Antibody substitutions at a helical face of histidinol-phosphatase

The surface this binder covers is a helical face of histidinol-phosphatase from Bacillota, where aromatic and aliphatic side chains lie among charged ones. The binder is an antibody Fv. All structures and binding outcomes described here are computed predictions, not measurements.

Target sequence: MGSLYNIFKEISATKEEKNNENDVLINEVQNTMRQLKDAEIYFQNVTDPDLIDQAIYNLESLRKKYTYLLKKAKENGVNFDNFSSLIS

Starting Fv: VH: QVQLQQSGPRLVRPSQTLSLTCAISGDSLSAPGPSGSWIRQSPSRGLEWLGRTLGGVNAANDYAVSVKSRITVNPDTSRNQFTLQLNSVTPEDTALYYCAREPEDSTSYALAYWGQGTLVTVSS VL: QSALTQPASVSGSPGQSITISCTGTSSDIGAFGQVTWYQQHPDKAPKVLLYYYNRRPSGVSSRFSGSKSGNTASLTISGLQAEDQADYHCSSEGLDNLGVFGGGTKLTVL

This is the structural model for those sequences.
């Protein structure tokens, strides 16, 4: 995730390269949403107070990543109603 | 025991600045830590979150879009207080104003502590 | 600024269960914004009932429970009692951690 992600972010955009970058962004948004759904399921099933706290911190971390990716998708002109309403 | 005590005028003329103060006892206003928030309530709008300070620089403050051009929330850590300033008020700003804070060890932004409320009327 | 949608009023008889909905958008509840429920009696400040949509603070009765699906959070009050008659508010976080409240729900206990 780290070095490959950084490489993709540094790629200079042509229209074709922008379309490929948008596909990567869309995939990252979808992956992060799946991670958030899994993290919510984990949160709902933990009972240990320390693990509940850990689950909350994990949810907040993933939510920050999700909103960052949605903002980047909007900046790149990705026109999804869901993404547009999330960023508005 | 954490307590929030509000003070400020209850009548403000249109176009003036509404100023309210929230004094904290039993806890400290310092960053990092719980925020100082302002919320207002009216029959037509219900509860409306206005903004918050983290006790640091104003650039870190968050403000509701609807009032962002007119609002400032200022921390005063030396007096353990934070203030609301709402400029250019109109009668639509008439509401019951609350200050509120999260608990010391909060990861959730749940507002556990509330001031007593101040009903501010904006009229001629 | 978007508000969360709650029914304006609900009613129930003592001993019944009732549910209050709180519907947001993909920019708040649907973007995994934390959900808080508040109870407010007349002339009193709101009091936290639930945080993170289903967690009860110490001192809150287990008759209060919460759930979330998609853009909608729900508060369920089981074994309804006279003292449950109050206003109920939900809140969440929008993008950039801006707070948002629902319009509030007046619960009448018949």
């Amino acid at each position: 995730m780290g070095s490959l992600y950084n490489i993709f972010k540094e790629i200079s955009a042509t229209k074709e390269e922008k379309n490929n970058e948008n596909d990567v962004l869309i995939n990252e948004v979808q992956n992060t949403m799946r991670q958030l759904k899994d993290a919510e399921i984990y949160f709902q099933n933990v009972t240990d107070p320390d693990l509940i706290d850990q689950a909350i911190y994990n949810l907040e971390s993933l939510r920050k990543k999700y909103t960052y990716l949605l903002k980047k998708a909007k900046e790149n002109g990705v026109n999804f109603d869901n993404f547009s309403s999330l960023i508005s | 025991q954490v307590q929030l005590q509000q003070s400020g005028p209850r009548l403000v003329r249109p176009s003036q600045t509404l100023s309210l103060t929230c004094a904290i006892s039993g806890d400290s206003l310092s960053a990092p830590g719980p925020s100082g928030s302002w919320i207002r309530q009216s029959p037509s709008r219900g509860l409306e979150w206005l903004g918050r300070t983290l006790g640091g620089v104003n650039a870190a403050n968050d403000y509701a879009v609807s009032v962002k051009s007119r609002i400032t929330v200022n921390p005063d850590t030396s007096r353990n207080q934070f203030t609301l300033q709402l400029n250019s008020v109109t009668p639509e700003d008439t509401a019951l104003y609350y200050c509120a804070r999260e608990p010391e060890d909060s990861t959730s932004y749940a507002l556990a502590y509330w001031g007593q409320g101040t009903l501010v009327t904006v009229s001629s | 600024q978007s508000a969360l949608t709650q029914p304006a009023s609900v009613s129930g008889s003592p001993g019944q269960s009732i549910t209050i909905s709180c519907t947001g958008t993909s920019s708040d509840i649907g973007a995994f914004g934390q959900v808080t429920w508040y109870q407010q009696h007349p002339d009193k400040a709101p009091k936290v009932l639930l945080y993170y949509y289903n967690r009860r603070p110490s001192g809150v009765s287990s008759r209060f429970s919460g759930s979330k699906s998609g853009n909608t959070a729900s508060l369920t009050i089981s074994g309804l009692q006279a003292e449950d008659q109050a206003d109920y508010h939900c809140s969440s976080e929008g993008l950039d951690n801006l707070g948002v409240f629902g319009g509030g729900t007046k619960l009448t206990v018949l």

Numbering runs sequentially along each chain. Binder residues are marked VH or VL, and unmarked residues are the target's. Each candidate is made from and compared with the incumbent, the best design so far.

Does binding rise after VL p.Ser27Thr, p.Phe32Ile, p.Gly33Pro and p.Tyr53Arg? No, it is predicted to fall. In the incumbent, VL Phe32 of CDR-L1 lies against Met33, Leu36, Lys37, Glu40 and Tyr66, while VL Tyr53 of CDR-L2 meets Phe43 and hydrogen-bonds to Gln44. Losing both rings may cost packing, but the candidate cannot be placed reliably.

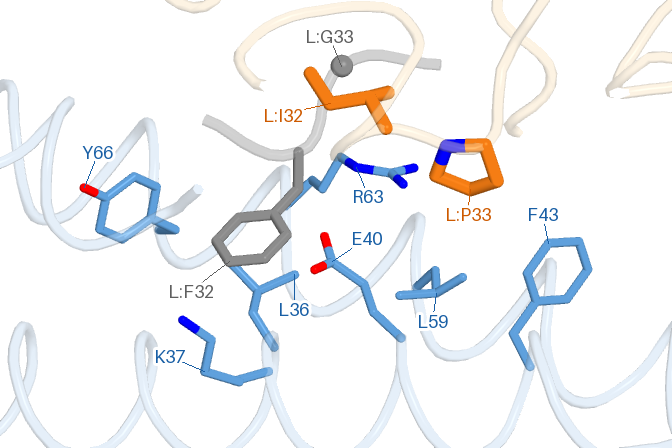
VL p.Phe32Ile and p.Gly33Pro near Leu36, Glu40 and Tyr66, with old side chains gray, new ones orange and target residues blue. Only one of the repeated predictions is pictured each time, with dashes for its possible hydrogen bonds; only those that persist from model to model count as bonds in the text.

Is there any binding benefit from VL p.Ser26Gln, p.Tyr52Val and p.Arg55Met? None; the set is a predicted liability. In CDR-L2, VL Tyr52 and VL Arg55 together cover Phe43, Ile52 and Ile56, hydrogen-bonding to Glu60 and the Phe43 backbone respectively. Their replacements lack those side-chain donors, a plausible cost, though no dependable pose emerges.

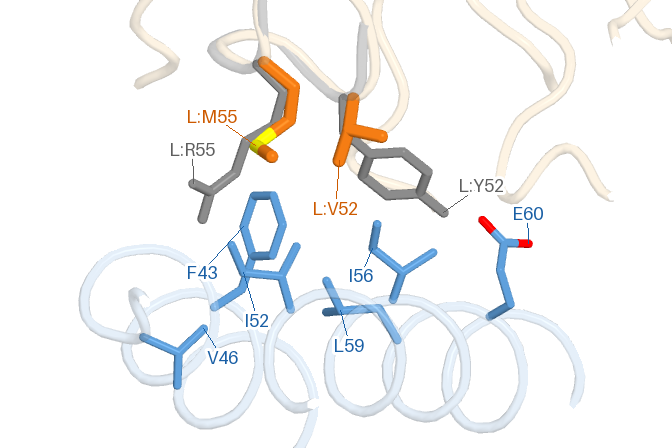
VL p.Arg55Met and p.Tyr52Val overlaid on the earlier pose near Phe43, Ile56 and Glu60.

Do VH p.Ser106Pro and VL p.Asn97Asp make this a weaker binder? Not weaker; stronger, in fact, by prediction, and both are kept. In CDR-H3, VH Pro106 rests on Tyr57, where serine had no lasting contact. In CDR-L3, VL Asp97 trades hydrogen bonds to Arg63 and Lys64 for a salt bridge with Lys64. Either added packing or charge pairing could be responsible.

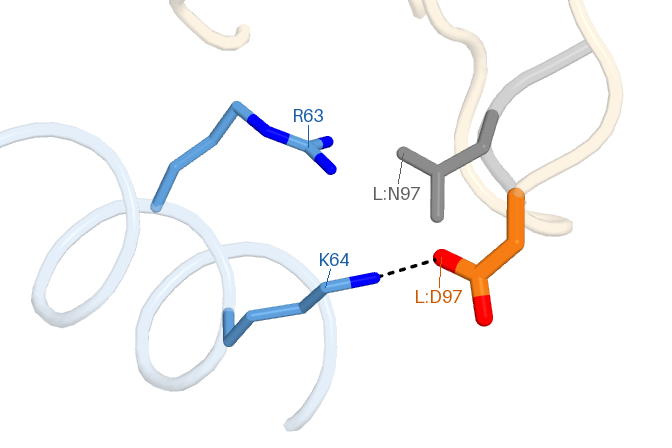
VL p.Asn97Asp beside Arg63 and Lys64.

How do VL p.Leu95Trp and p.Asp97Glu affect recognition of the target? Predicted recognition suffers. The incumbent sets VL Leu95 against Thr67 and pairs VL Asp97 with Lys64. A bulkier ring and a longer acid may fit poorly, but the new arrangement is uncertain.

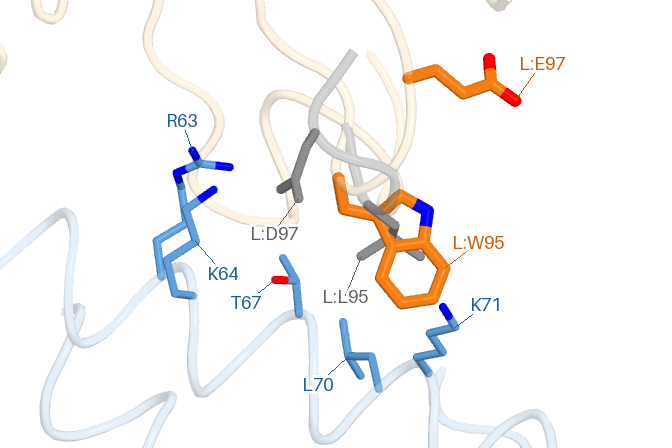
VL p.Leu95Trp and p.Asp97Glu near Lys64, Thr67 and Lys71.

Does binding rise after VH p.Pro34Val, VH p.Val57Pro and VL p.Tyr53Phe? Yes, it rises in the model, and this candidate becomes the incumbent. VL Phe53 stays on Phe43 and, lacking a hydroxyl, leans on Gln44 instead of hydrogen-bonding to it. Neither VH position holds the target before or after, so the contacts leave the gain largely unexplained.

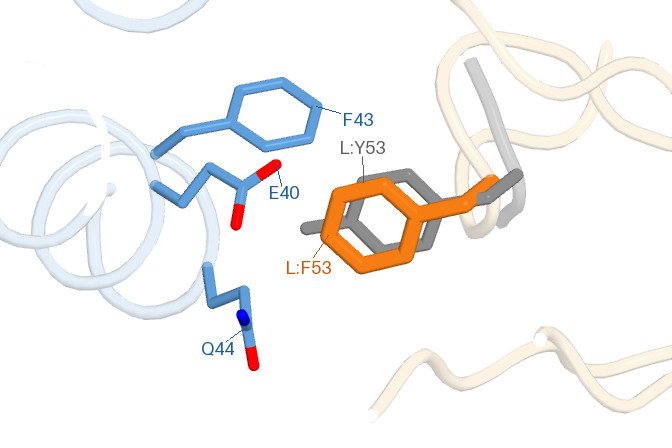
VL p.Tyr53Phe beside Glu40, Phe43 and Gln44.

Any binding benefit from VL p.Ala31Tyr, p.Leu95Tyr and p.Asp97Gln? None; they are a large predicted liability. The incumbent fits VL Ala31 against Tyr66 and VL Leu95 against Thr67 and Leu70, while VL Asp97 now pairs with both Arg63 and Lys64. Glutamine removes that charge and the tyrosines may crowd the helix, though there is no trustworthy pose to check.

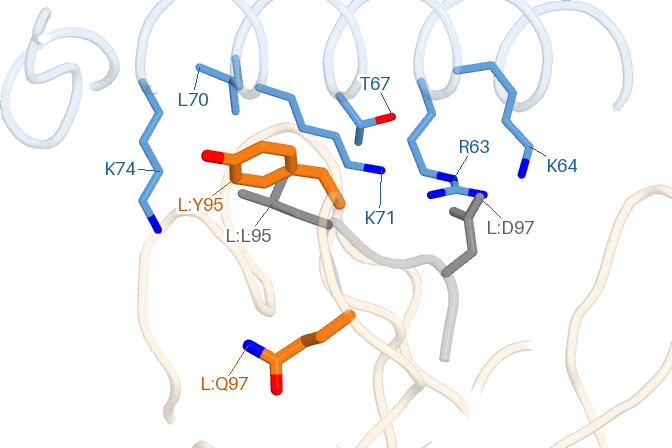
VL p.Leu95Tyr and p.Asp97Gln overlaid on the earlier pose near Arg63, Lys64 and Thr67.

Might VL p.Ala31Met and p.Gln34His weaken the binder? Yes, it is predicted to be much weaker. VL Ala31 touches Tyr66, and VL Gln34 only grazes Glu60 and Arg63. With the candidate's placement unresolved, these light contacts do not explain the drop.

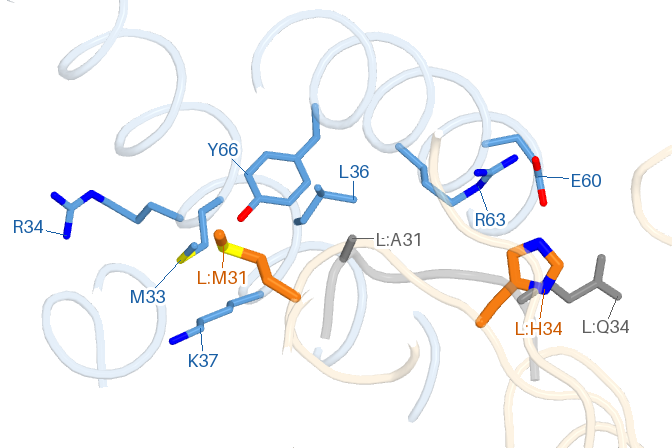
VL p.Ala31Met and p.Gln34His overlaid on the earlier pose near Glu60, Arg63 and Tyr66.

What do VL p.Ala31Val and p.Phe53Tyr do to recognition? Modelled recognition suffers greatly. Valine adds branching beside Tyr66, and tyrosine restores the hydroxyl near Gln44. No reliable complex shows why such small additions cost so much.

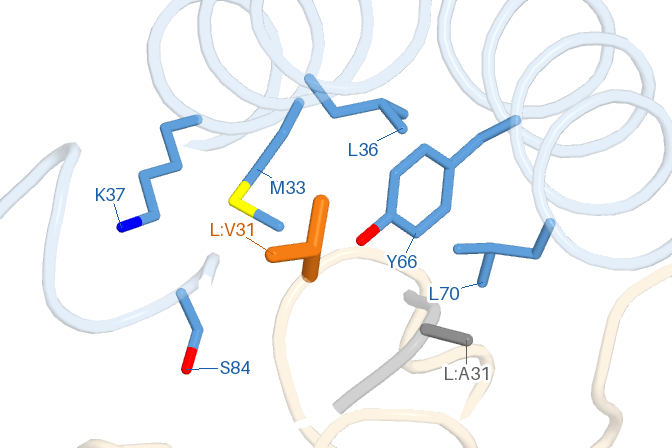
VL p.Ala31Val overlaid on the earlier pose near Leu36 and Tyr66.

Does binding rise after VH p.Glu104Thr and VL p.Leu95Ile? Yes, it is expected to rise, and both carry forward. VL Ile95 retains leucine's nonpolar contact with Thr67 but not those with Leu70 and Lys71, while VL Phe32 gains Arg63. VH position 104 has no steady contact either way, so the source of the improvement is unclear.

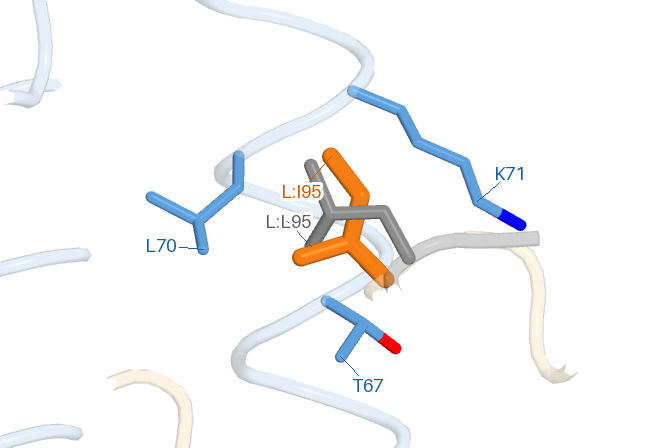
VL p.Leu95Ile beside Thr67, Leu70 and Lys71.

Is anything gained from VH p.Thr107Asn with VL p.Gly33Asn, p.Ile95Leu and p.Asp97Gly? Nothing; the computed penalty is large. VH Thr107 nestles against Asp53, Ile56 and Tyr57, hydrogen-bonding to the last. Asparagine may spoil that fit, and glycine cannot form the salt bridges of VL Asp97, but the new contacts cannot be assigned.

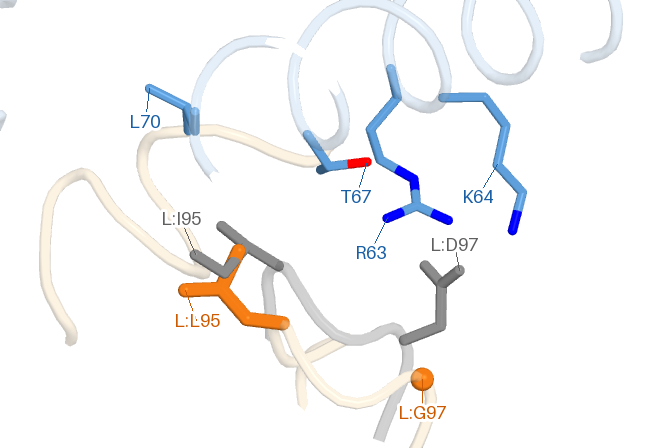
VL p.Ile95Leu and p.Asp97Gly overlaid on the earlier pose near Arg63, Lys64 and Thr67.

Would VL p.Ala31Val, p.Asn54Ser and p.Glu93Val make a weaker binder? Yes, far weaker by prediction. Replacing VL Glu93 removes a like charge near Glu60 but also a salt bridge with Arg63. VL Ser54 scarcely reaches Phe43, where asparagine rested, and VL position 31 moves from Tyr66 to Met33. VH Pro106 also loses Tyr57, suggesting a wider shift.

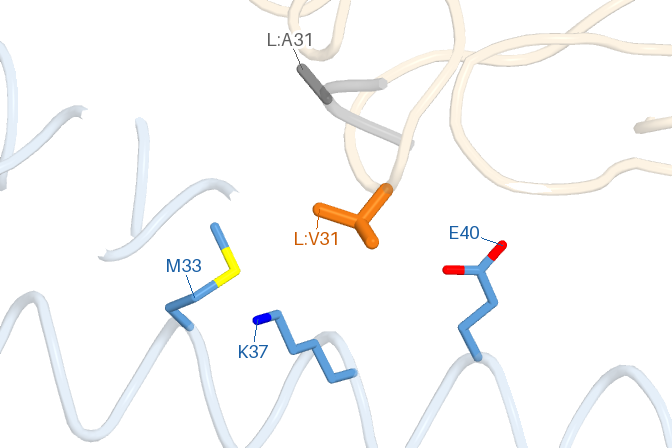
VL p.Ala31Val near Met33, Lys37 and Glu40, with the old binder overlaid on the new pose.

How does recognition respond to VL p.Phe32Gly, p.Tyr52Leu and p.Arg55Asp? It suffers badly in the prediction, with no settled pose. The rings that covered Leu36 and Tyr66, and Phe43 and Leu59, are gone. A short acid also seems a poor substitute for the long VL Arg55 side chain across nonpolar Phe43, Ile52 and Ile56.

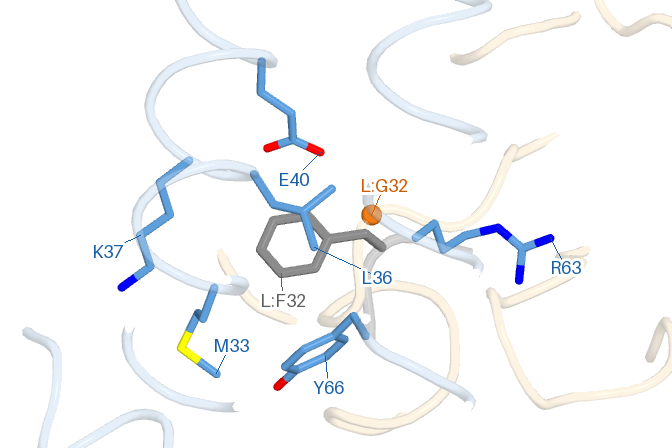
VL p.Phe32Gly overlaid on the earlier pose near Leu36, Glu40 and Tyr66.

Does binding rise after VH p.Pro106Trp and VL p.Asp97Glu? No, predicted binding falls steeply. VH Pro106 fits against Ile56, Tyr57 and Glu60, and VL Asp97 pairs with Arg63 and Lys64, yet neither replacement keeps a steady contact. Neighbouring VH Asp105 and VH Thr107 lose their hydrogen bonds to Tyr57, perhaps because tryptophan displaces the loop.

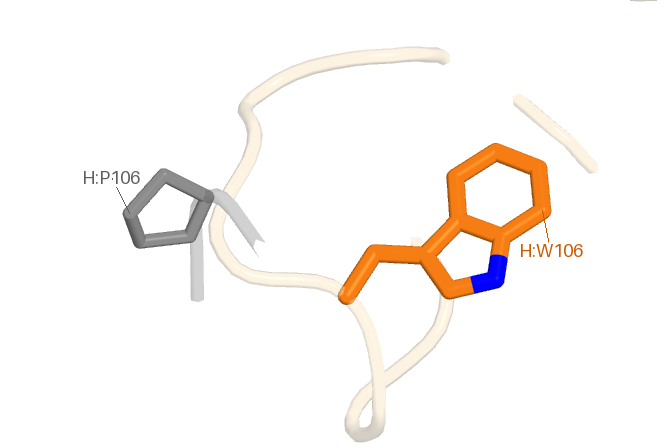
VH p.Pro106Trp, with the old binder overlaid on the new pose and no target residue close enough to draw.

Any binding benefit from VL p.Ser26Gly and p.Phe32Pro? None; the model finds a major liability. Of the phenylalanine's broad footprint, VL Pro32 retains only Leu36 and Glu40, and VL Asp97 loses its salt bridges. VL Ser26 only brushed Phe80 and Asp81, so the proline is the likelier cause, though it is not tested alone.

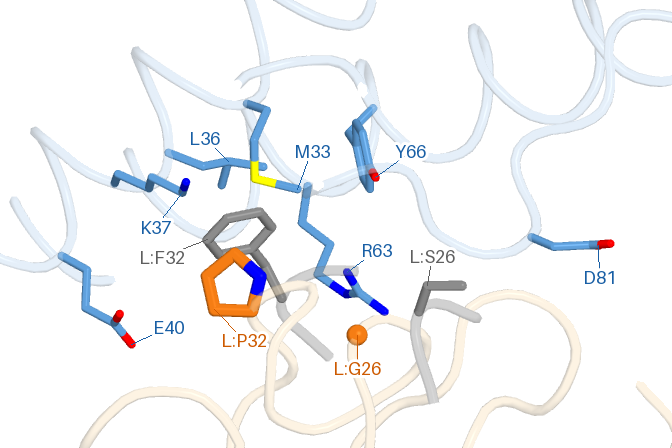
VL p.Phe32Pro and p.Ser26Gly with Leu36, Glu40, Tyr66 and Asp81.

Do VL p.Ala31Val, p.Phe53Tyr, p.Arg55Val and p.Ile95Thr weaken the binder? Yes, it is computed to be much weaker. VL Tyr53 hydrogen-bonds to Glu40 and Gln44, and VL position 31 exchanges Tyr66 for Leu36. However, VL Val55 misses Ile56, VL Thr95 hardly meets Thr67, and VL Phe32 leaves Met33, Leu36 and Lys37. Lost packing may outweigh the new bonds.

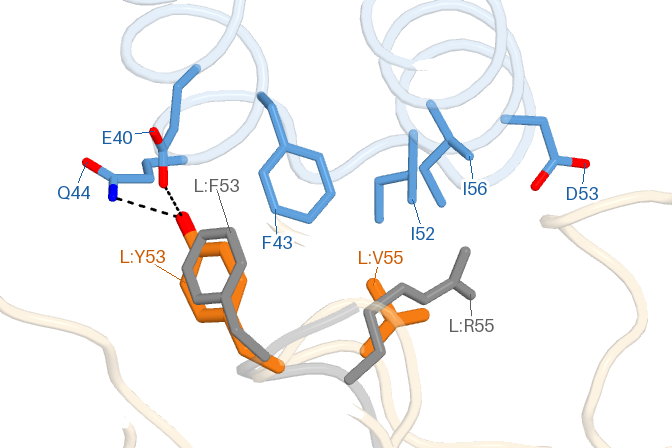
VL p.Phe53Tyr and p.Arg55Val near Glu40, Phe43, Gln44 and Ile52.

What is the effect of VL p.Phe32Ile and p.Asn54His on recognition? Predicted recognition drops sharply. VL Ile32 holds Leu36, Arg63 and Tyr66 but gives up Met33, Lys37 and Glu40, while VL His54 stays on Phe43 as asparagine did. Contacts also lapse at VL Ala31, VL Phe53 and VL Ile95, suggesting a looser fit overall.

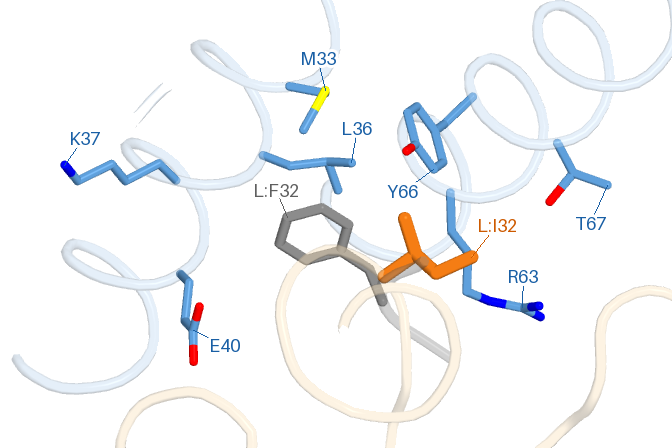
VL p.Phe32Ile among Leu36, Arg63 and Tyr66.

Does binding rise after VL p.Ala31Val, p.Gly33Leu, p.Phe53Tyr and p.Gly94Thr? Yes, predicted binding rises, and all four are kept. Where glycine only skimmed Arg63, VL Leu33 lies against Glu40, Leu59 and Arg63. VL Val31 adds Leu36, VL Tyr53 hydrogen-bonds to Glu40 and Gln44, and VL Gln34 now bonds to Glu60 and Arg63, although VL Phe32 loses its packing. The valine and tyrosine fared badly as a pair on an earlier incumbent, and VL Thr94 has no steady contact, so the leucine plausibly makes the difference.

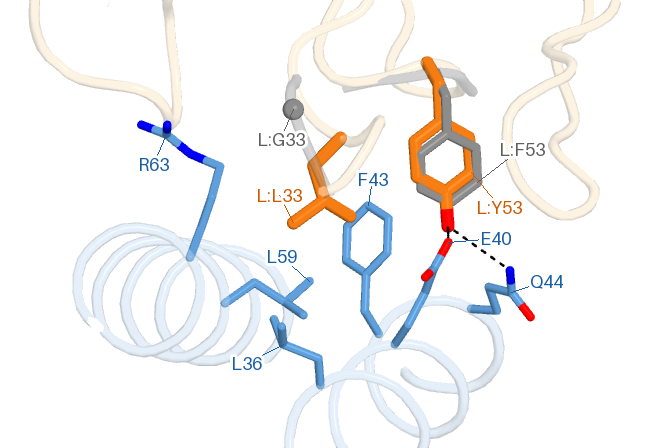
VL p.Phe53Tyr and p.Gly33Leu near Glu40, Gln44, Leu59 and Arg63.

This last candidate is the best overall. It is predicted to bind far better than the starting Fv, with moderate confidence in its modelled interface.

Final Fv: VH: QVQLQQSGPRLVRPSQTLSLTCAISGDSLSAPGVSGSWIRQSPSRGLEWLGRTLGGPNAANDYAVSVKSRITVNPDTSRNQFTLQLNSVTPEDTALYYCAREPTDPTSYALAYWGQGTLVTVSS VL: QSALTQPASVSGSPGQSITISCTGTSSDIGVFLQVTWYQQHPDKAPKVLLYYYNRRPSGVSSRFSGSKSGNTASLTISGLQAEDQADYHCSSETIDDLGVFGGGTKLTVL

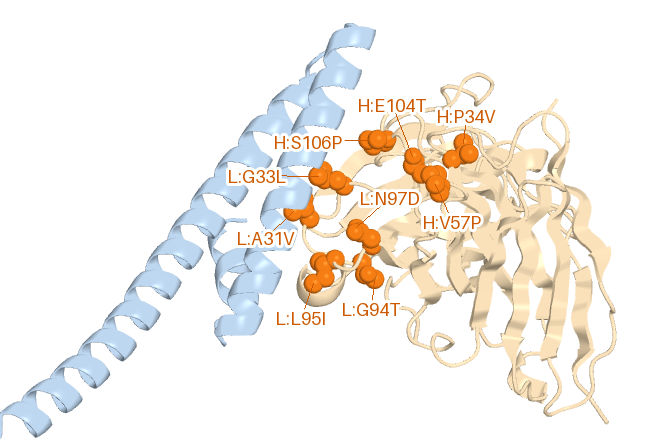
The whole final complex, with the target pale blue, the binder pale orange and side chains that differ from the start as orange spheres.

The predictions favor aromatic cover for Phe43 and its nonpolar neighbours, supplied by VL Tyr52 and VL Tyr53 with the long VL Arg55 alongside. The tyrosine hydroxyls reach Glu60, Glu40 and Gln44, though phenylalanine also serves at VL position 53. Around Tyr57, they favor compact VH Pro106 between hydrogen-bonding VH Asp105 and VH Thr107. Charged residues want opposite partners: VL Asp97 for Lys64, VL Asp96 for Lys71 and VL Lys68 for Glu40. The patch around Leu36, Leu59 and Tyr66 wants nonpolar bulk from CDR-L1, either VL Phe32 or VL Val31 with VL Leu33, and VL position 95 suits a medium aliphatic side chain.

Because substitutions come in groups, the cautions are provisional. The predictions disfavor replacing VL Phe32, Tyr52, Arg55 or Asp97, the last even with glutamate, putting large rings at VH position 106 or VL position 95, and enlarging VL position 31 without the accompanying changes at VL positions 33 and 94.